The target was a VOC domain-containing protein, with this sequence: MMKQKANGIGGIFFRARNPQKLGEWYREHLGVGGECEGVWQQESGYTVFAPFPADTDYFGRDTQQFMLNFRVGDLDAMIAQLKAAGIEVETRAEWDSEVGRFARVVDPEGNPVELWEPAVG

Its binding site combined aromatic side chains on several strands, a short helical segment, and loops bearing both nonpolar and acidic residues. The binder was a helical minibinder of 87 residues, which began as: SLNMSKEERIALLRELLDVVMSTPAEDLAKLIKFFKKKLAKAEDDFEKKVLSILVKEAEKGYEGGDDPAIRGHIIIFINLAIYEQQQ

Predicted complex (target, then binder):
Amino acid sequence: MMKQKANGIGGIFFRARNPQKLGEWYREHLGVGGECEGVWQQESGYTVFAPFPADTDYFGRDTQQFMLNFRVGDLDAMIAQLKAAGIEVETRAEWDSEVGRFARVVDPEGNPVELWEPAVG
Amino acid sequence: SLNMSKEERIALLRELLDVVMSTPAEDLAKLIKFFKKKLAKAEDDFEKKVLSILVKEAEKGYEGGDDPAIRGHIIIFINLAIYEQQQ
């Protein structure tokens, strides 16, 4: 009898003050969520699943139980797109690393979101 | 040893991950000291490469005022390195 395993993340659910508007923001600016019902068929790639210590400050604020990190294929192009839409994007030179490049944004309800262009390699 | 086995590489990476996870979030200087001490004693090429990367990344975070994102990126790095050894 084979030990059963989960096949992947089937959904991410989080609270929002205005779920419709927040969903539209993610779809419009990050392409997350699919066209109209929030079903998103992602491209393949690594997902890092890592519980962090309870006192971590990596998530940007202590009220966050987790932080979303989205893979992007071209971080420079994504940053330019977000800035053209009037969205603040945080970048730092030290975030260019062996695992790729990173940027951070904050969604309209204050949730920090990390963008990750994985290193090719 | 000059060439660590996959099992030895995974054990090293898990040890490093435990150290990162157990070090207080604001204490990147302790991580740098630990990584540098271990690097100075390292003889294996894989161990040297991993520790050199960790020192470089941790120093960037320390110079940036204990940037918490760097600790997260280090954890991502170690997890991916473990995955790669398991292939």

Every structure described here was computed, and every effect rests on a model's assessment of the interface rather than on a measurement. Each mutant was built on, and compared with, the best design up to that point, called the parent sequence.

The first mutant was p.Ile70Trp/p.Gly72Trp, in binder helix 4, where Ile70 lay against target Glu94 and Gly72 grazed target Phe52 and Tyr58. The model expected binding to fall. Trp72 reached both aromatic rings, but Trp70 found no stable partner, suggesting that at least one bulky side chain fitted poorly.

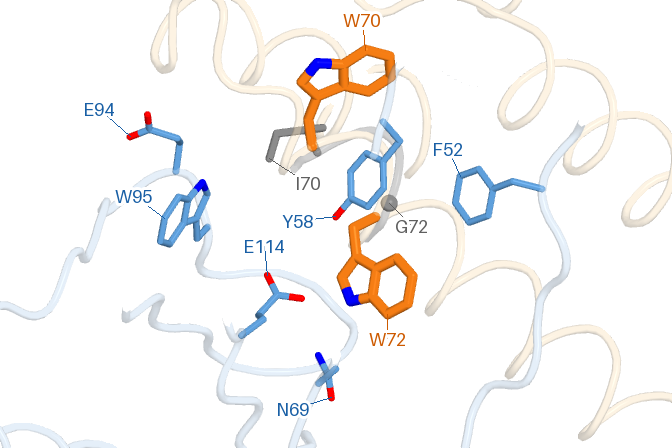
The p.Ile70Trp/p.Gly72Trp changes, with old side chains gray, new ones orange, and target residues, including Phe52, Tyr58 and Glu94, blue. These views use one predicted model apiece and draw its polar contacts as dashes; a bond that most other predictions lack is treated as absent in the text.

The p.Glu57Asp change shortened a helix 3 residue that rested on target Ser97. This mutant was predicted to engage the target about as strongly as the parent sequence did, and was set aside. Asp57 only brushed Ser97, so the original contact probably contributed little.

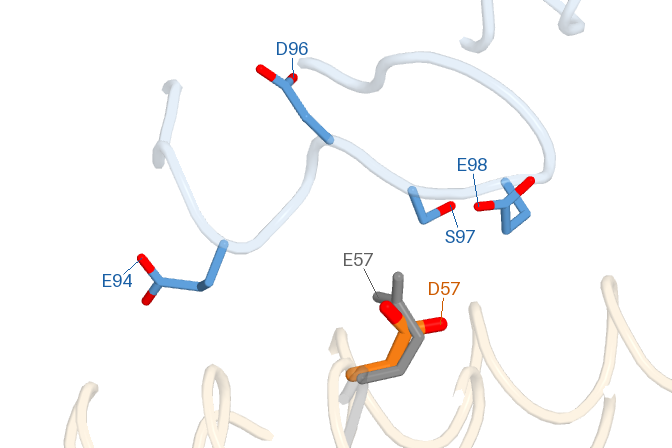
The p.Glu57Asp change beside target Ser97 and Glu98.

In p.His73Lys, the replaced helix 4 histidine had touched target Trp95 and Phe102 and hydrogen-bonded to target Glu114. In the model, this mutant seemed to bind less strongly than the parent sequence. Lys73 kept both aromatic contacts but lost the hydrogen bond; a flexible amine apparently could not reproduce the ring's geometry.

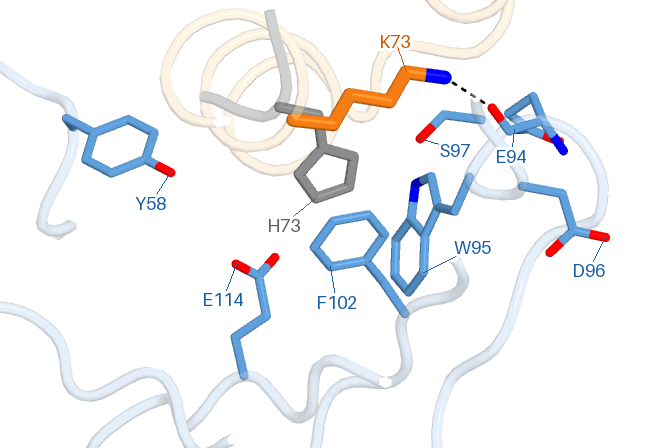
The p.His73Lys change among target Trp95, Phe102 and Glu114.

Next came p.Ile75Trp/p.Leu80Ile, also in helix 4. Ile75 had met target Phe52, and Leu80 target Tyr46, Val48, Val99 and Trp116. The binder's predicted hold was essentially unchanged, and the parent sequence stayed. Trp75 added target Pro51 while Ile80 kept only Tyr46 and Trp116, leaving open whether the effects were small or cancelled.

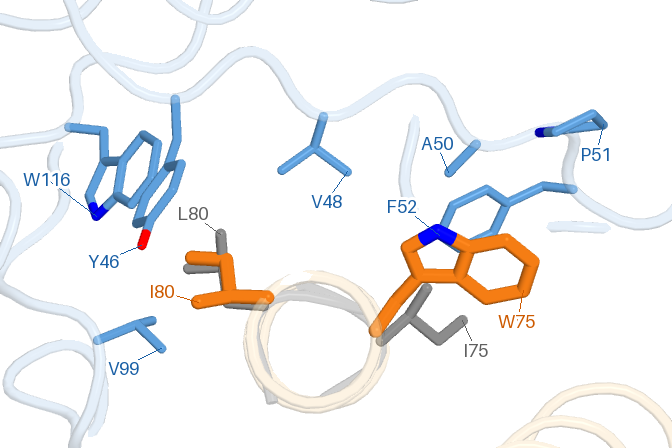
The p.Ile75Trp/p.Leu80Ile changes near target Tyr46, Pro51, Phe52 and Trp116.

The p.Glu57His/p.His73Tyr mutant altered the residue beside target Ser97 and the one bonded to target Glu114. The computed verdict was that binding deteriorated. His57 added target Glu98, and Tyr73 added target Tyr58 while keeping the hydrogen bond, so these contacts did not explain the decline. Binder Lys60 did lose a bond to the target Glu94 backbone, but that loss had been tolerated in p.Glu57Asp.

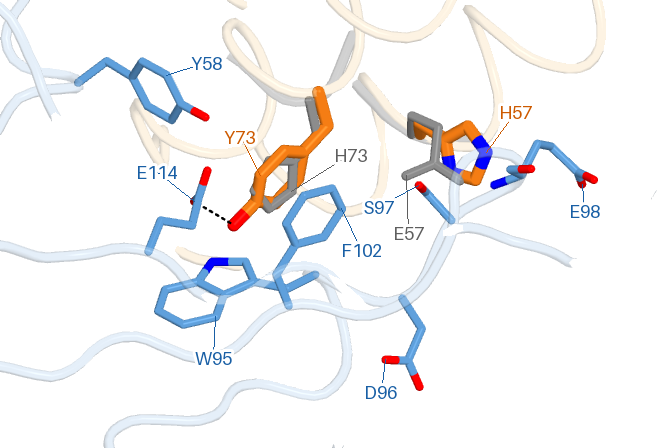
The p.Glu57His/p.His73Tyr changes with target Tyr58, Ser97, Glu98 and Glu114.

In p.Ile75Val/p.Ile76Arg, the first isoleucine had touched target Phe52, and the second target Val48, Val99, Phe102 and Trp116. The model expected binding to hold steady, and neither change was kept. Those contacts survived, and Arg76 hydrogen-bonded to target Asn69. The cost of placing a charge among nonpolar groups may have offset any gains.

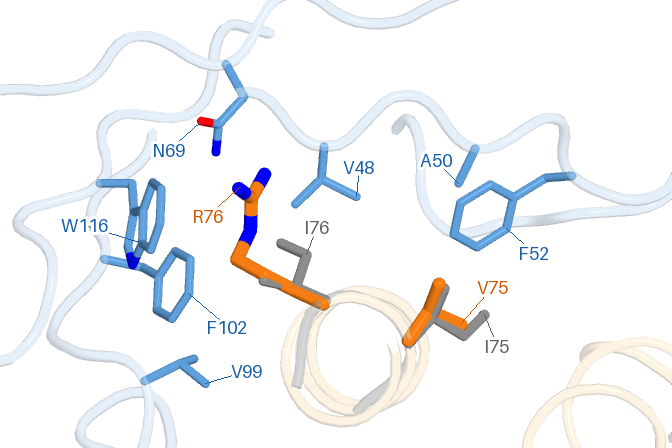
The p.Ile75Val/p.Ile76Arg changes near target Phe52, Asn69 and Phe102.

The p.Gly64Ala/p.Leu80Val mutant replaced a helix 3 glycine that skimmed target Arg92 and Glu94, and the leucine lying against target Tyr46, Val48, Val99 and Trp116. It was predicted to engage the target more strongly, and became the parent sequence. Ala64 settled against Glu94, and Val80 retained Tyr46 and Trp116. Alanine may have steadied the helix while filling a gap, although neither change was tested alone.

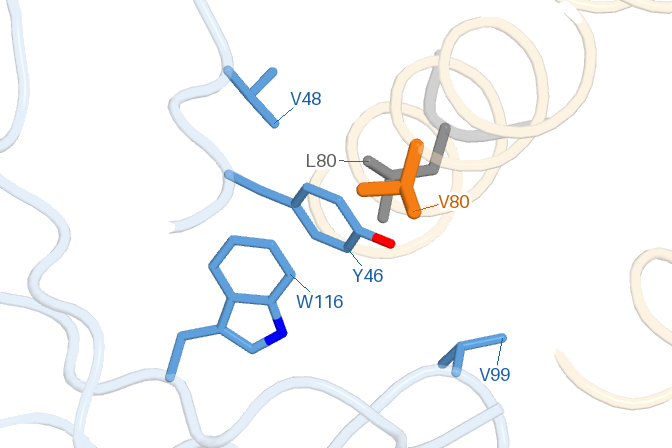
The p.Leu80Val change among target Tyr46, Val48, Val99 and Trp116.

Before p.Glu57Met/p.Ile70Leu, binder Glu57 hydrogen-bonded to target Ser97 and touched target Val99, while Ile70 met target Glu94. The modelled mutant seemed to bind more strongly than the parent sequence, and both changes were carried forward. Met57 lay against Ser97 and Leu70 against Glu94. No new partners appeared, but removing a negative charge near an acidic loop, or leucine's preference for helices, may have helped.

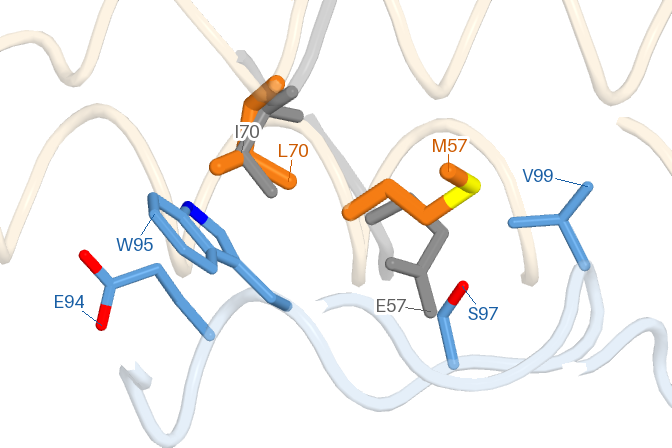
The p.Glu57Met/p.Ile70Leu changes beside target Glu94, Ser97 and Val99.

The p.Lys60Thr/p.Asp67Ser mutant changed two residues near target Glu94: Lys60, in helix 3, hydrogen-bonded to the target Asp96 backbone, and Asp67, in a loop, to target Trp95. The binder's predicted hold was weaker. Thr60 still touched Glu94, but Ser67 had no lasting contact, and the loss of both hydrogen bonds was a likely cause.

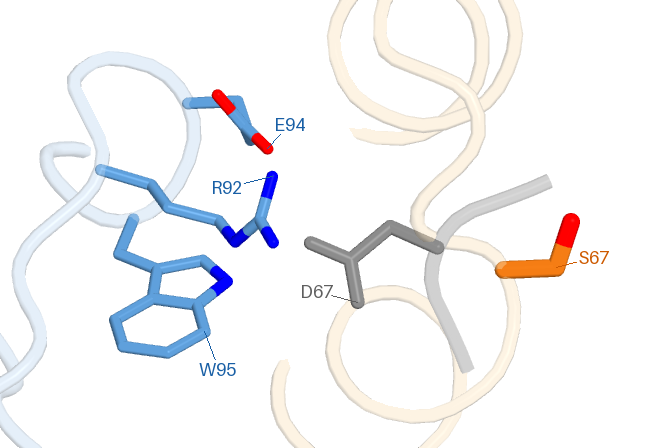
The p.Asp67Ser change near target Arg92, Glu94 and Trp95.

The p.Ile76Tyr change enlarged a helix 4 side chain now nestled among target Val99, Phe102 and Trp116. The upshot was that predicted binding deteriorated. Tyr76 reached target Val48 and hydrogen-bonded to target Asn69 and Glu114, but left Val99 and Trp116. The new bonds apparently did not repay the lost nonpolar fit.

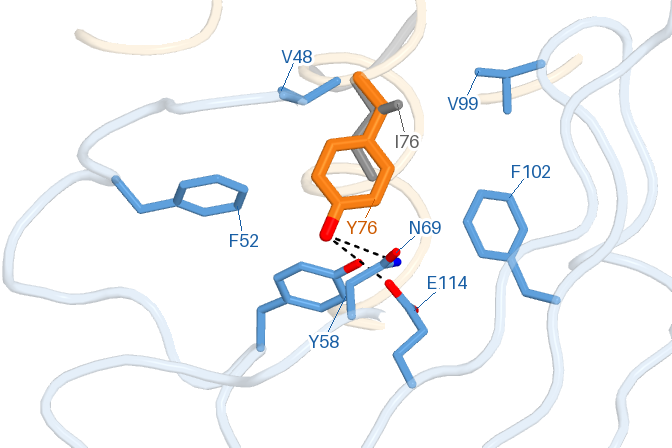
The p.Ile76Tyr change among target Asn69, Val99, Phe102 and Glu114.

In p.Ala64Gly/p.Gly65Glu, the alanine had touched target Glu94, whereas the adjacent loop glycine had no regular partner. The model expected binding to fall. Glu65 formed a salt bridge with target Arg92, but Gly64 lost its contact, consistent with a useful role for the alanine methyl group. The loop may also have needed its flexible glycine.

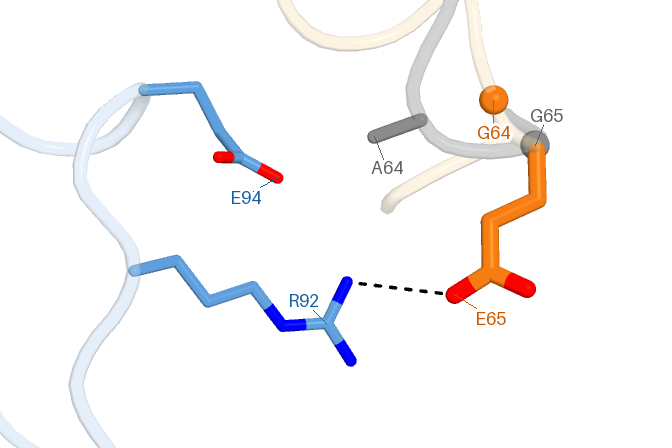
The p.Ala64Gly/p.Gly65Glu changes beside target Arg92 and Glu94.

The p.Pro68Lys/p.Val80Leu mutant altered helix 4 where Pro68 met target Asp57 and Val80 met target Tyr46 and Trp116. It was predicted to engage the target less strongly than the parent sequence did. Both positions kept their partners, but binder Ala25 parted from target Asp55, so losing the rigid proline or enlarging residue 80 may have shifted the binder.

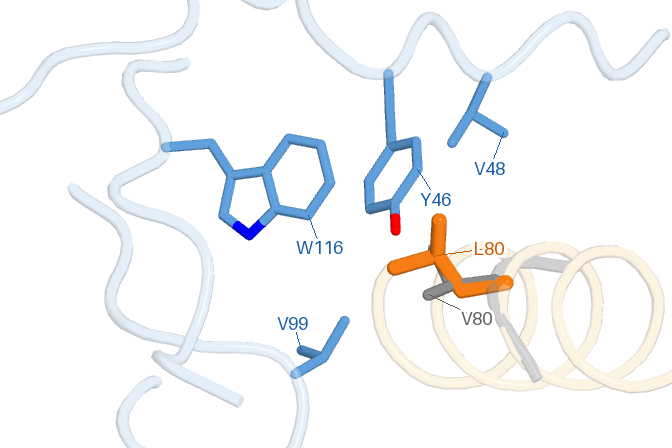
The p.Val80Leu change near target Tyr46 and Trp116.

The p.Ile53Met change replaced a helix 3 residue lying against target Glu98. By computation, this mutant seemed to bind less strongly than the parent sequence. Met53 touched the same residue, and the contacts offered no explanation.

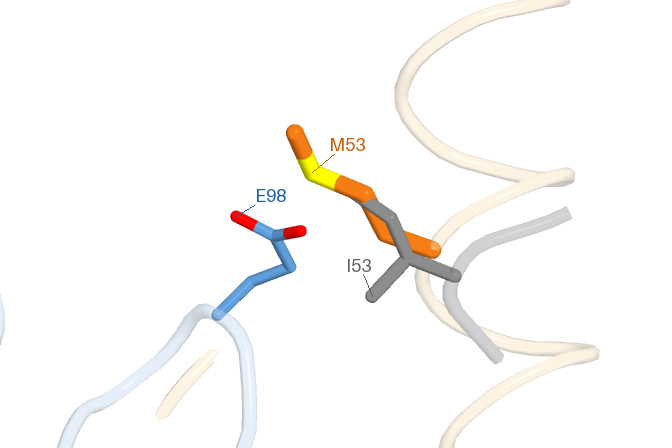
The p.Ile53Met change beside target Glu98.

In p.Met21Leu/p.Ala69Tyr, the helix 1 methionine had touched target Pro53, and the helix 4 alanine target Tyr58 and Trp95. The binder's modelled hold was weaker. Those contacts persisted and Tyr69 reached target Arg104, yet binder Ala25 again lost target Asp55. The larger ring may have wedged the surfaces apart, although Leu21 could also have contributed.

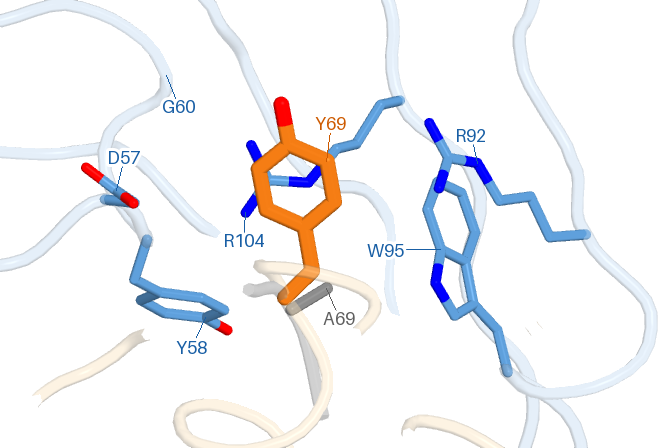
The p.Ala69Tyr change among target Tyr58, Trp95 and Arg104.

The p.Ile75Val change, now made alone, trimmed the side chain facing target Phe52. The computed verdict was that binding improved, and this mutant became the parent sequence. Val75 still met Phe52, while binder Met21 moved from target Pro53 to that same ring. The smaller side chain perhaps made room for it, and Arg76 may have masked a benefit earlier.

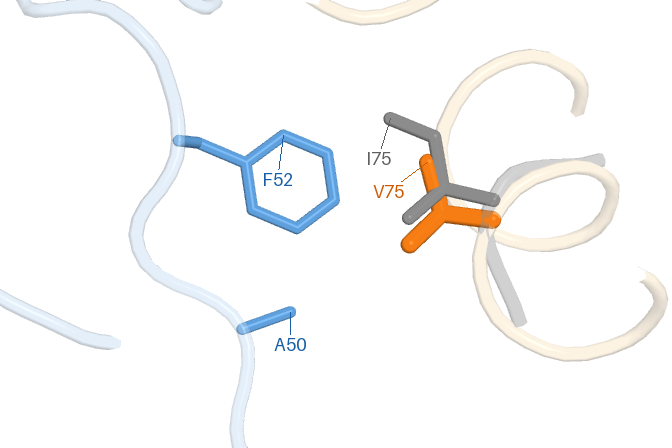
The p.Ile75Val change beside target Ala50 and Phe52.

The p.Asn79Ala change removed a helix 4 amide next to target Val48. The model expected binding to stay about level, and the parent sequence was retained. Ala79 still touched Val48, suggesting that the amide was dispensable.

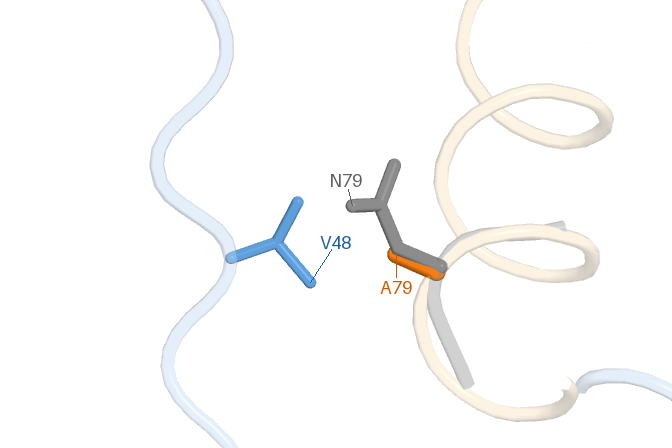
The p.Asn79Ala change beside target Val48.

The p.Pro68Ser/p.Tyr83Phe mutant altered opposite ends of helix 4, which touched target Asp57 and Tyr46, respectively. The binder's predicted hold was weaker. Both contacts remained, but binder Asp67 lost its hydrogen bond to target Trp95. Proline may have positioned its neighbour, though a role for the tyrosine hydroxyl was not excluded.

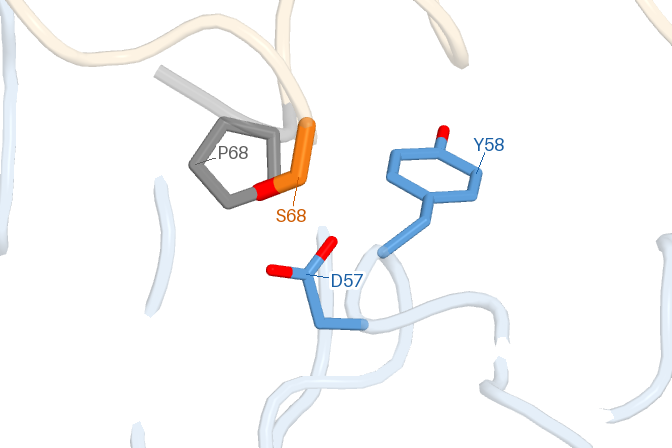
The p.Pro68Ser change near target Asp57 and Tyr58.

The best design overall carried p.Glu57Met/p.Gly64Ala/p.Ile70Leu/p.Ile75Val/p.Leu80Val. It had a confidently modelled interface and was predicted to bind far better than the starting design. Its sequence was: SLNMSKEERIALLRELLDVVMSTPAEDLAKLIKFFKKKLAKAEDDFEKKVLSILVKMAEKGYEAGDDPALRGHIVIFINVAIYEQQQ

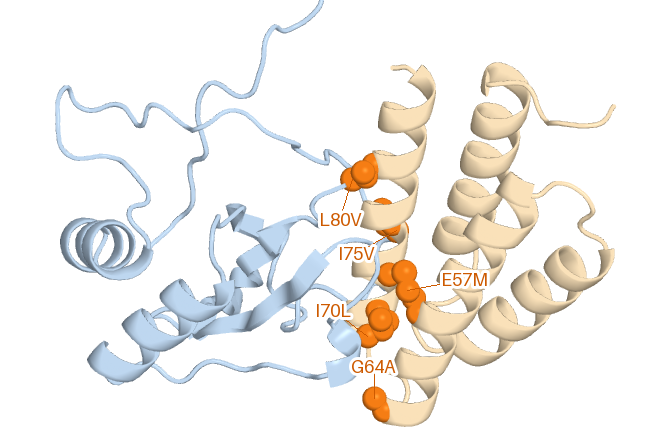
The final complex, with the target pale blue, the binder pale orange, and side chains that differ from the start as orange spheres.

The predictions favored an interface carried by binder helix 4, with compact nonpolar side chains facing the target's aromatic rings: Val75 at target Phe52, Ile76 at target Phe102 and Trp116, and Val80 at target Tyr46 and Trp116. They preferred histidine at position 73, where it touched target Trp95 and Phe102 while bonding to target Glu114. Along the target's acidic stretch from Glu94 to Glu98, they favored binder Ile53, Met57, Ala64 and Leu70, with hydrogen bonds from Lys60 and Asp67. Of these preferences, only those at positions 53, 73, 75 and 76 were isolated by single changes. Position 79 accepted either asparagine or alanine.

The models argued against large aromatic replacements at binder positions 69, 70, 72, 73 and 76, and against giving up Pro68, although most of that evidence came from paired changes. On this surface, extra contacts were a poor guide to predicted binding, and modest side chains that preserved the existing fit tended to fare best.